# Side-chain swaps in a minibinder against a DUF3293 protein

A lone histidine sat on one of the target's helices, amid a site that mixed nonpolar side chains with several arginines. The target was a DUF3293 domain-containing protein from Roseobacteraceae, and the binder was a 71-residue miniprotein that faced it with two helices.

Target sequence: MDPSDVSSEKVAAYEATHYQVGSGTDAFVMRVGKFSANLNALFERNEKDCAIFITAFNPLGETQGIEANEEAQSRLYEQLCAITEVVIEGVGADPTGAWPPEASYLALGVDQKMAEHLGRSFRQDVVLWAGADAVPRLLFLR

Starting binder sequence: ERFRWRRLDRDERALLAALQFFANFVRPAYEEFRASGDAGGRAEFIEDVIEAFDIALYFYDYVPDREERRQ

Folding the sequences together gives this model.
């Protein structure tokens, strides 16, 4: 959907989403428009100044079987690992539980132009991106 | 040296990644074009392919020379 096709309901859902990074005691959550001290610390520790949070599940908004989604995630992971050494598993989650969690990746050192290219290549409506200020924001791709 | 399943150098990794990116971009665009069924769809698809080339070149240059460790 071009920018005019993304409904206000979808935008609100993305803004409500918890973007979970990692697992265990080092895990943290990012929110659209909110400074993330944990993301900032990752930037400093790894000498990076930007990051993408992205999934390859259900491209074009079309439901796919688990094998197709896992194959797409594998291609995404390989593409991310080709351009950065810092790729961390994540999950996009609805805090109300209205929709199932989506396996995702946080990748550091991916500038906004590359993030937009990746999102469009995997036919995603939106990706989350943060620059040096460690404030994640939505990049609308369709 | 023998060409077996040796470790790829940066340029080889960059080329493979760029080709994978190009294919990931173009195939769905082609399927969208085929579904459109009109001449306007053809022009749009050609623009997508041109864009895919530009992006693949950007992706190729973006691949770091990480495995050689820079001082």
């Amino acid at each position: 959907m071009d920018p005019s096709d993304v409904s206000s309901e979808k935008v609100a859902a993305y803004e409500a989403t918890h973007y979970q990074v990692g697992s265990g005691t080092d895990a943290f959550v990012m929110r659209v428009g909110k400074f993330s001290a944990n993301l900032n610390a990752l930037f400093e520790r790894n000498e990076k100044d930007c990051a993408i949070f992205i999934t390859a599940f259900n491209p074009l908004g079309e439901t796919q079987g688990i094998e197709a989604n896992e194959e797409a995630q594998s291609r995404l992971y390989e593409q991310l690992c080709a351009i950065t050494e810092v790729v961390i598993e994540g999950v996009g989650a609805d805090p109300t539980g209205a929709w199932p969690p989506e396996a995702s990746y946080l990748a550091l050192g991916v500038d906004q132009k590359m993030a937009e290219h990746l999102g469009r290549s995997f036919r995603q409506d939106v990706v989350l991106w943060a620059g040096a200020d460690a404030v994640p924001r939505l990049l609308f791709l369709r | 040296e023998r060409f077996r399943w040796r470790r790829l150098d940066r340029d080889e990794r960059a080329l493979l990644a760029a080709l994978q990116f190009f294919a990931n971009f173009v195939r769905p665009a082609y399927e969208e074009f085929r579904a459109s069924g009109d001449a306007g769809g053809r022009a749009e698809f050609i623009e997508d392919v041109i864009e895919a080339f530009d992006i693949a070149l950007y992706f190729y240059d973006y691949v770091p020379d990480r495995e050689e460790r820079r001082q």

All structures and binding outcomes here were computed, and none was measured experimentally. Every swap was made in the binder, and each mutant was compared with the best design so far.

## 1. F21->Y

Consider F21->Y, which was predicted to worsen binding. On the binder's first helix, F21 had rested against the target's Q79 and S121. The mutant could not be placed reliably, so the cause was uncertain, but tyrosine's added hydroxyl may have lacked room or a hydrogen-bond partner. F21 stayed.

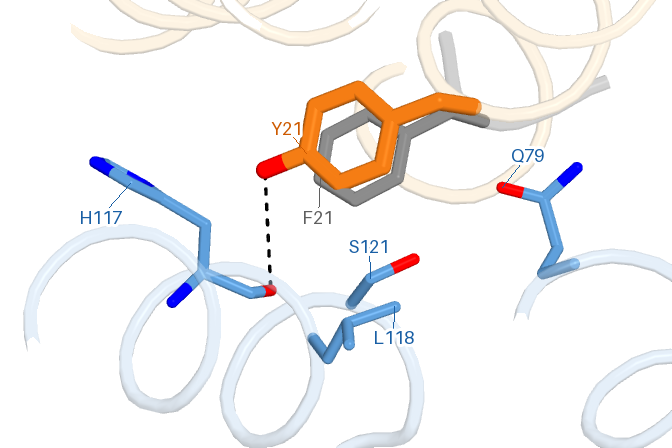
F21->Y is shown with the old side chain in gray, the new one in orange, and target residues Q79, H117, L118 and S121 in blue. Only one of the repeated predictions is pictured each time, with dashes for its possible hydrogen bonds; the description keeps to bonds found in a majority of the models.

## 2. A17->E and Y62->F

When A17->E and Y62->F were introduced, the modelled complex was far weaker. The backbone of A17, on the first helix, had hydrogen-bonded to target Q79. Y62, on the second, had touched target I83, D111 and M114 and hydrogen-bonded to the backbone of G109 and D111.

The pair added a charge and removed a hydroxyl. No dependable structure emerged, and neither swap could be blamed alone. The pair was dropped.

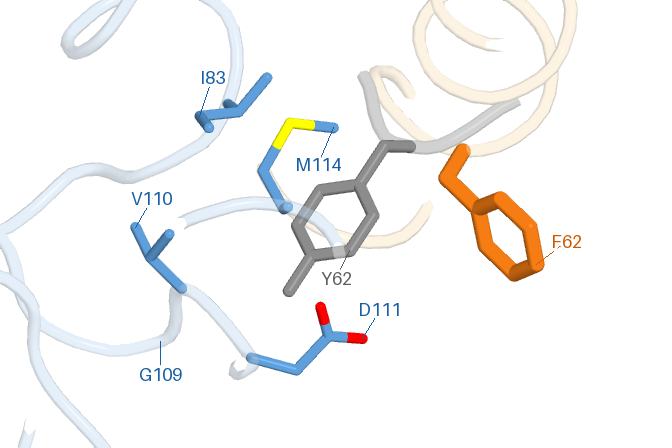
Y62->F is shown near target I83, G109, D111 and M114, with the mutant laid onto the earlier design's pose.

## 3. I55->A

Putting I55->A into the binder raised predicted affinity greatly. This second-helix position lay against target H117 both before and after, so the contacts alone did not explain the gain. Alanine is smaller and favors helices more than branched isoleucine does, and it may have let the helix settle more comfortably over the histidine. This mutant became the best design so far.

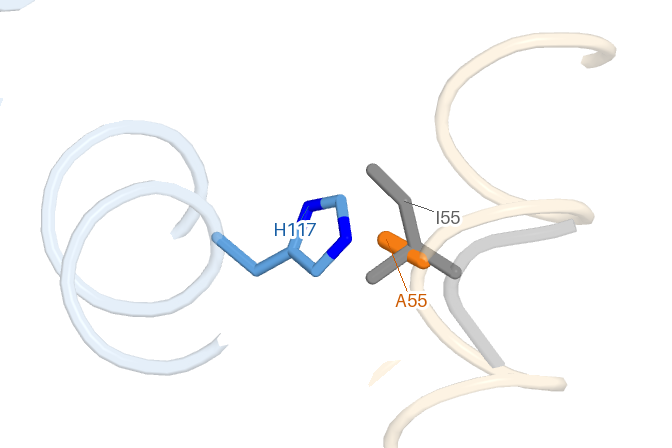
I55->A is shown beside target H117.

## 4. D9->P

With D9->P, the binder was expected to rank alongside the best design so far. Proline restricts the backbone, but this loop position made no lasting contact with the target in either form. The swap was not kept.

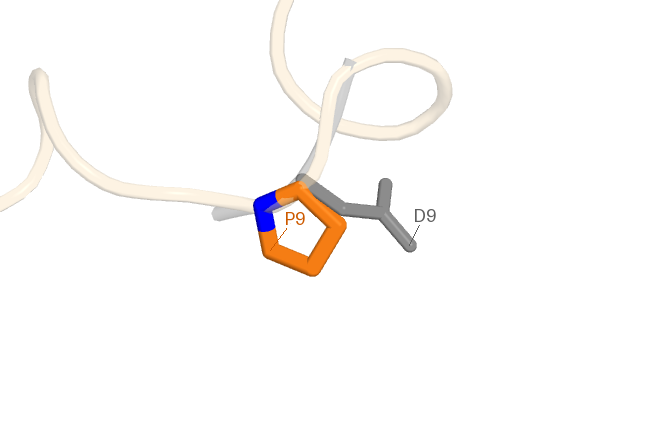
D9->P is shown with no target residue near enough to draw.

## 5. Y62->V

Consider Y62->V, which sharply worsened predicted binding. Valine lacked both the ring that had covered target I83, D111 and M114 and the hydroxyl available for backbone hydrogen bonds. The mutant's position on the target was unresolved, but a short, branched side chain plausibly failed to span that patch. Y62 stayed.

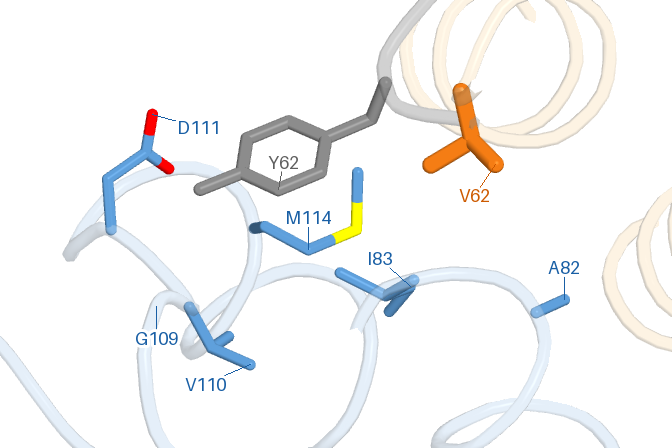
Y62->V is shown with target A82, I83, G109, V110, D111 and M114.

## 6. E51->R

When E51->R was introduced, the computed complex was much weaker. E51, on the second helix, had formed a salt bridge with target R120. Arginine lost that bridge and brought a positive charge near target R123, so repulsion probably replaced attraction. New contacts from binder N24 to target R75 and binder D48 to target R123 did not compensate, and the swap was discarded.

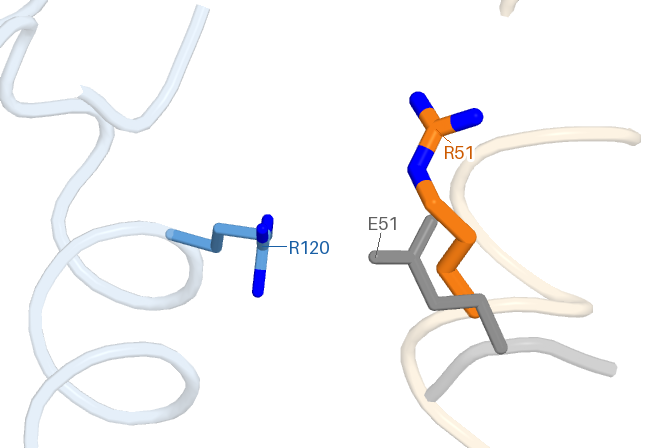
E51->R is shown beside target R120.

## 7. P28->R

When P28->R went into the binder, predicted affinity held about level. Like proline, arginine at this first-helix position leaned on target R123, but it also approached the like charge of target R75. Meanwhile binder E32 regained a salt bridge to R123 seen in the starting design. These effects may have offset each other, and the swap was not carried forward.

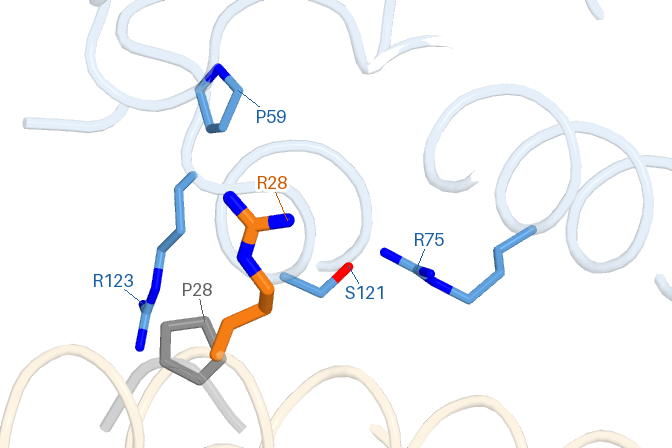
P28->R is shown among target P59, R75, S121 and R123.

## 8. Y58->E

With Y58->E, the binder was predicted to fall far below the best design so far. Y58, on the second helix, had hydrogen-bonded to target D111 and lain across D111, K113, M114 and H117. The mutant gave no trustworthy bound arrangement. Either losing the ring or placing a negative charge near D111 could have been responsible, and Y58 was retained.

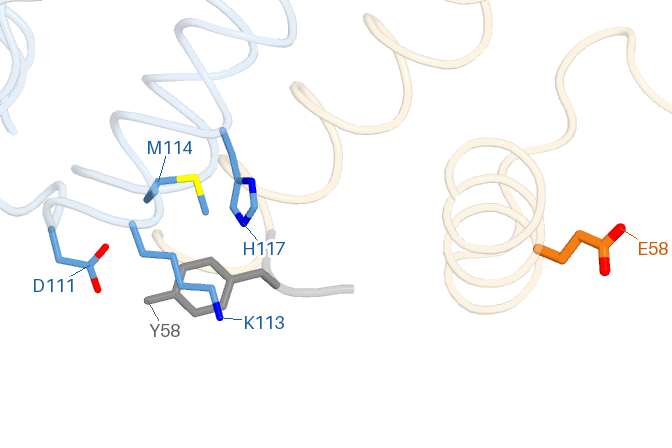
Y58->E is shown near target D111, K113, M114 and H117, with the mutant laid onto the earlier design's pose.

## 9. P28->V and Y62->F

Consider P28->V with Y62->F, which together improved predicted binding. V28 kept the contact with target R123. F62 gave up tyrosine's hydrogen bonds but nestled against target I83, G109, V110, D111 and M114. Elsewhere, binder F21 reached target M114, while binder E32 touched target L60 and formed its salt bridge with R123.

Neither swap could take sole credit, but the hydroxyl at binder position 62 appeared dispensable, which cast suspicion on A17->E in the second mutant. Both swaps joined A55 in the best design so far.

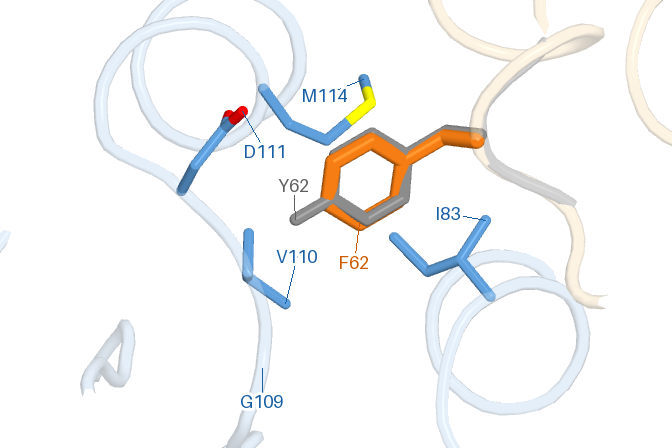
Y62->F is shown with target I83, G109, V110, D111 and M114.

## 10. F59->A and F62->I

When F59->A and F62->I were introduced, the modelled complex was far weaker. On the second helix, F59 had covered target Q79, A82, I83 and M114, sharing the last two with binder F62. No convincing placement was found for the mutant. Removing both rings probably left this largely nonpolar patch poorly covered, although their separate contributions were unknown. Both phenylalanines stayed.

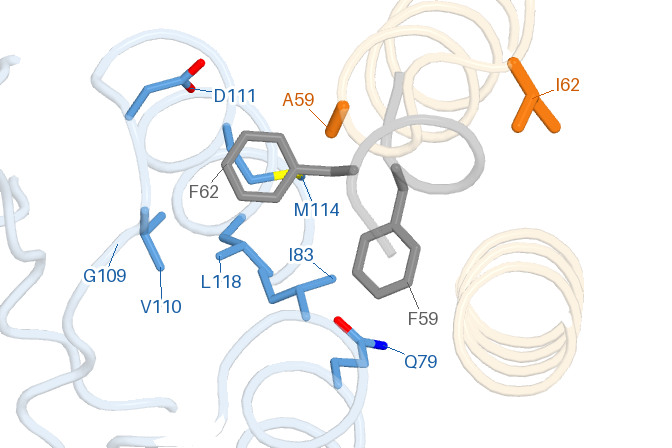
F59->A and F62->I are shown near target Q79, I83, V110 and M114, with the mutant laid onto the earlier design's pose.

## 11. V28->N

Putting V28->N into the binder raised predicted affinity. Asparagine preserved the contact with target R123 and added a hydrogen bond to the backbone of target S121. Proline, arginine and valine had all touched R123 without making that bond, so the short polar amide was the likely source of the gain. This mutant became the best design so far.

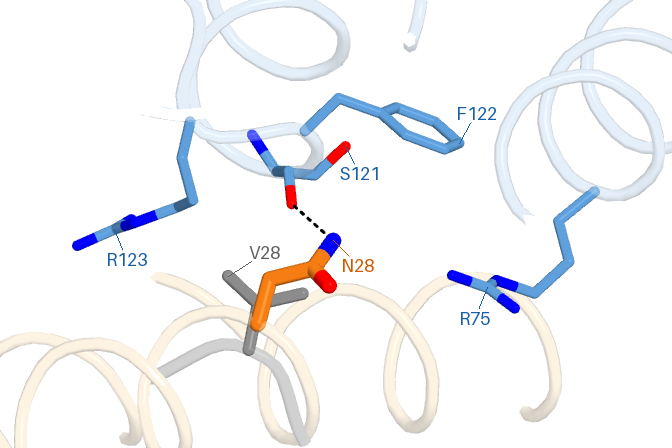
V28->N is shown among target R75, S121, F122 and R123.

## 12. F21->I and N24->E

With F21->I and N24->E, the binder was expected to rank far below the best design so far. F21 had by now spanned target Q79, M114, H117, L118 and S121, whereas isoleucine reached only L118 and S121. One helical turn away, E24 replaced asparagine's hydrogen bond to target R75 with a salt bridge.

Other contacts shifted too: binder F59 traded target A82 for L118, and binder E32 left target L60. Loss of the ring was a plausible cause, though this pair alone could not establish it. Neither swap was kept.

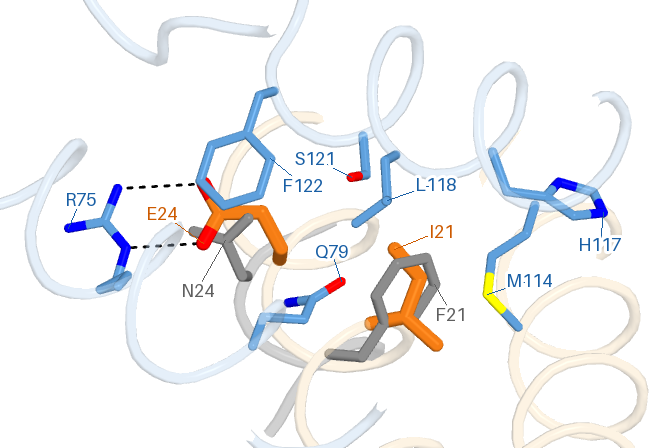
F21->I and N24->E are shown with target R75, Q79, M114, H117, L118, S121 and F122.

## 13. N24->E and R66->S

Consider N24->E with R66->S, which left predicted binding about the same. E24 again paired with target R75 and stayed against F122, while binder N28 lost its contact with target R123. Binder loop position 66 had no persistent target contact before or after. Since E24 was tolerated here, F21->I became the likelier cause of the preceding loss. The best design so far was unchanged.

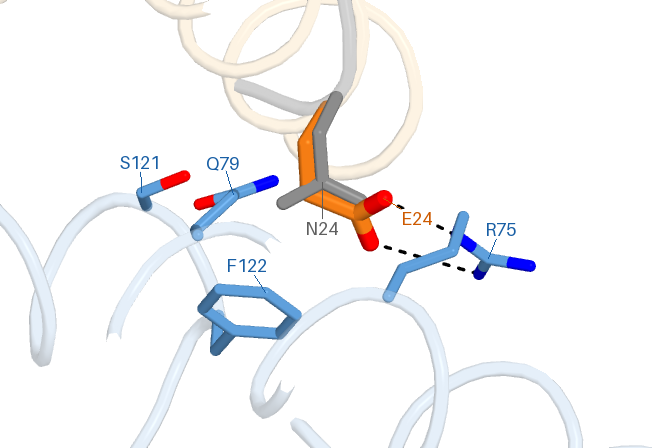
N24->E is shown with target R75, Q79, S121 and F122.

## 14. F21->M and F25->L

When F21->M and F25->L were introduced on the first helix, the computed complex was weaker. M21 still met target H117, L118 and S121 but missed Q79 and M114, while L25 kept phenylalanine's contacts with target R120 and S121. Binder N24 also shifted from target R75 and F122 to S121.

Reduced coverage at binder position 21 again offered an explanation, although a cost from F25->L could not be excluded. Both swaps were dropped.

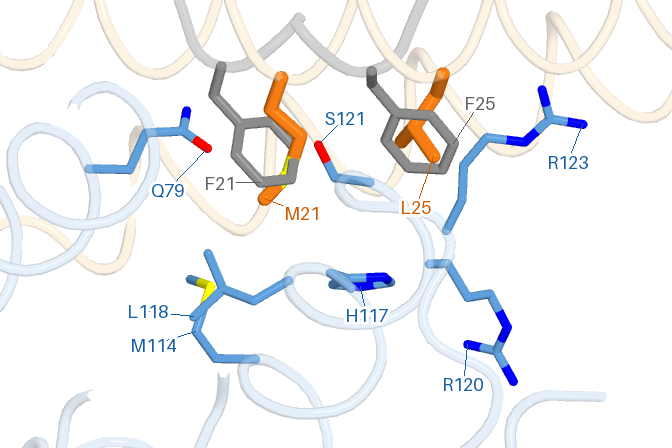
F21->M and F25->L are shown with target Q79, M114, H117, L118, R120 and S121.

## 15. W5->Y

When W5->Y went into the binder, predicted affinity was essentially unchanged. Neither aromatic side chain engaged the target consistently from this loop, which probably explained the indifference. W5 stayed.

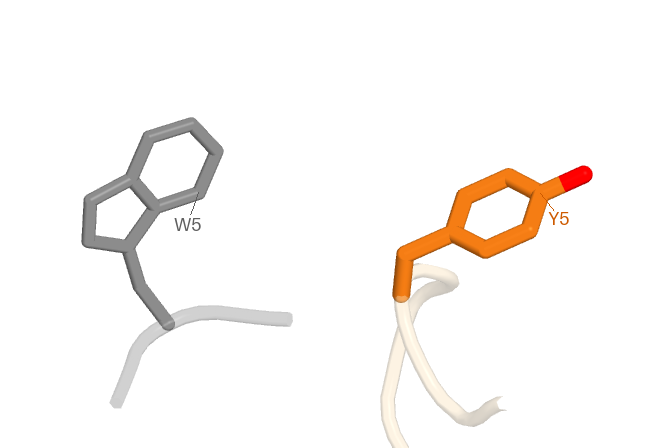
W5->Y is shown with the old binder laid onto the new pose and no target residue near enough to draw.

## 16. Y58->S

With Y58->S, the binder was predicted to rank alongside the best design so far. Serine lost the hydrogen bond to target D111 and only grazed K113, M114 and H117, and binder F21 lost touch with target M114.

Despite its broad contact, then, the ring seemed dispensable. The earlier loss with Y58->E more likely reflected a negative charge near target D111, although that swap was made in a different background. Y58->S was not carried forward.

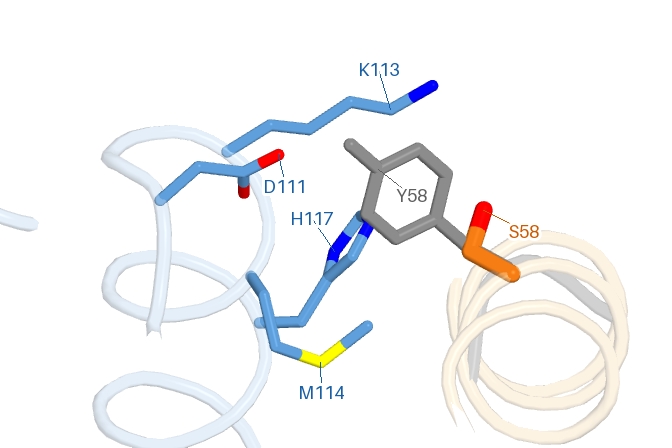
Y58->S is shown with target D111, K113, M114 and H117.

## The final design and what the target favored

The best design overall was the eleventh mutant, which differed from the start by P28->N, I55->A and Y62->F. It was predicted to bind far better than the starting design, and its interface was modelled with confidence.

Final binder sequence: ERFRWRRLDRDERALLAALQFFANFVRNAYEEFRASGDAGGRAEFIEDVIEAFDAALYFYDFVPDREERRQ

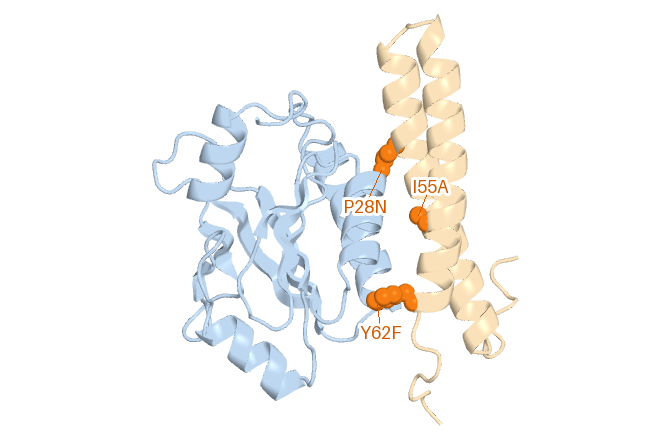
The whole final complex is shown with the target in pale blue, the binder in pale orange, and side chains that differ from the start as orange spheres.

The predictions favored an aromatic core of binder F21, F59 and F62, gathered around target M114 and extending to I83 and L118. Phenylalanine was preferred to tyrosine at binder position 21. Every mutant that removed one of these rings fared worse, although only at position 62 was removal tested alone. Opposite target H117, small alanine at binder position 55 was strongly preferred to isoleucine.

At the polar edge, the predictions favored asparagine at binder position 28, within reach of the target's S121 backbone. Acidic binder residues E32, D48 and E51 complemented target R120 and R123. The charges to avoid were a positive one at binder position 51, a negative one at 58 and, less certainly, a negative one at 17. Serine at 58 and the swaps tried in the binder's loops made little predicted difference.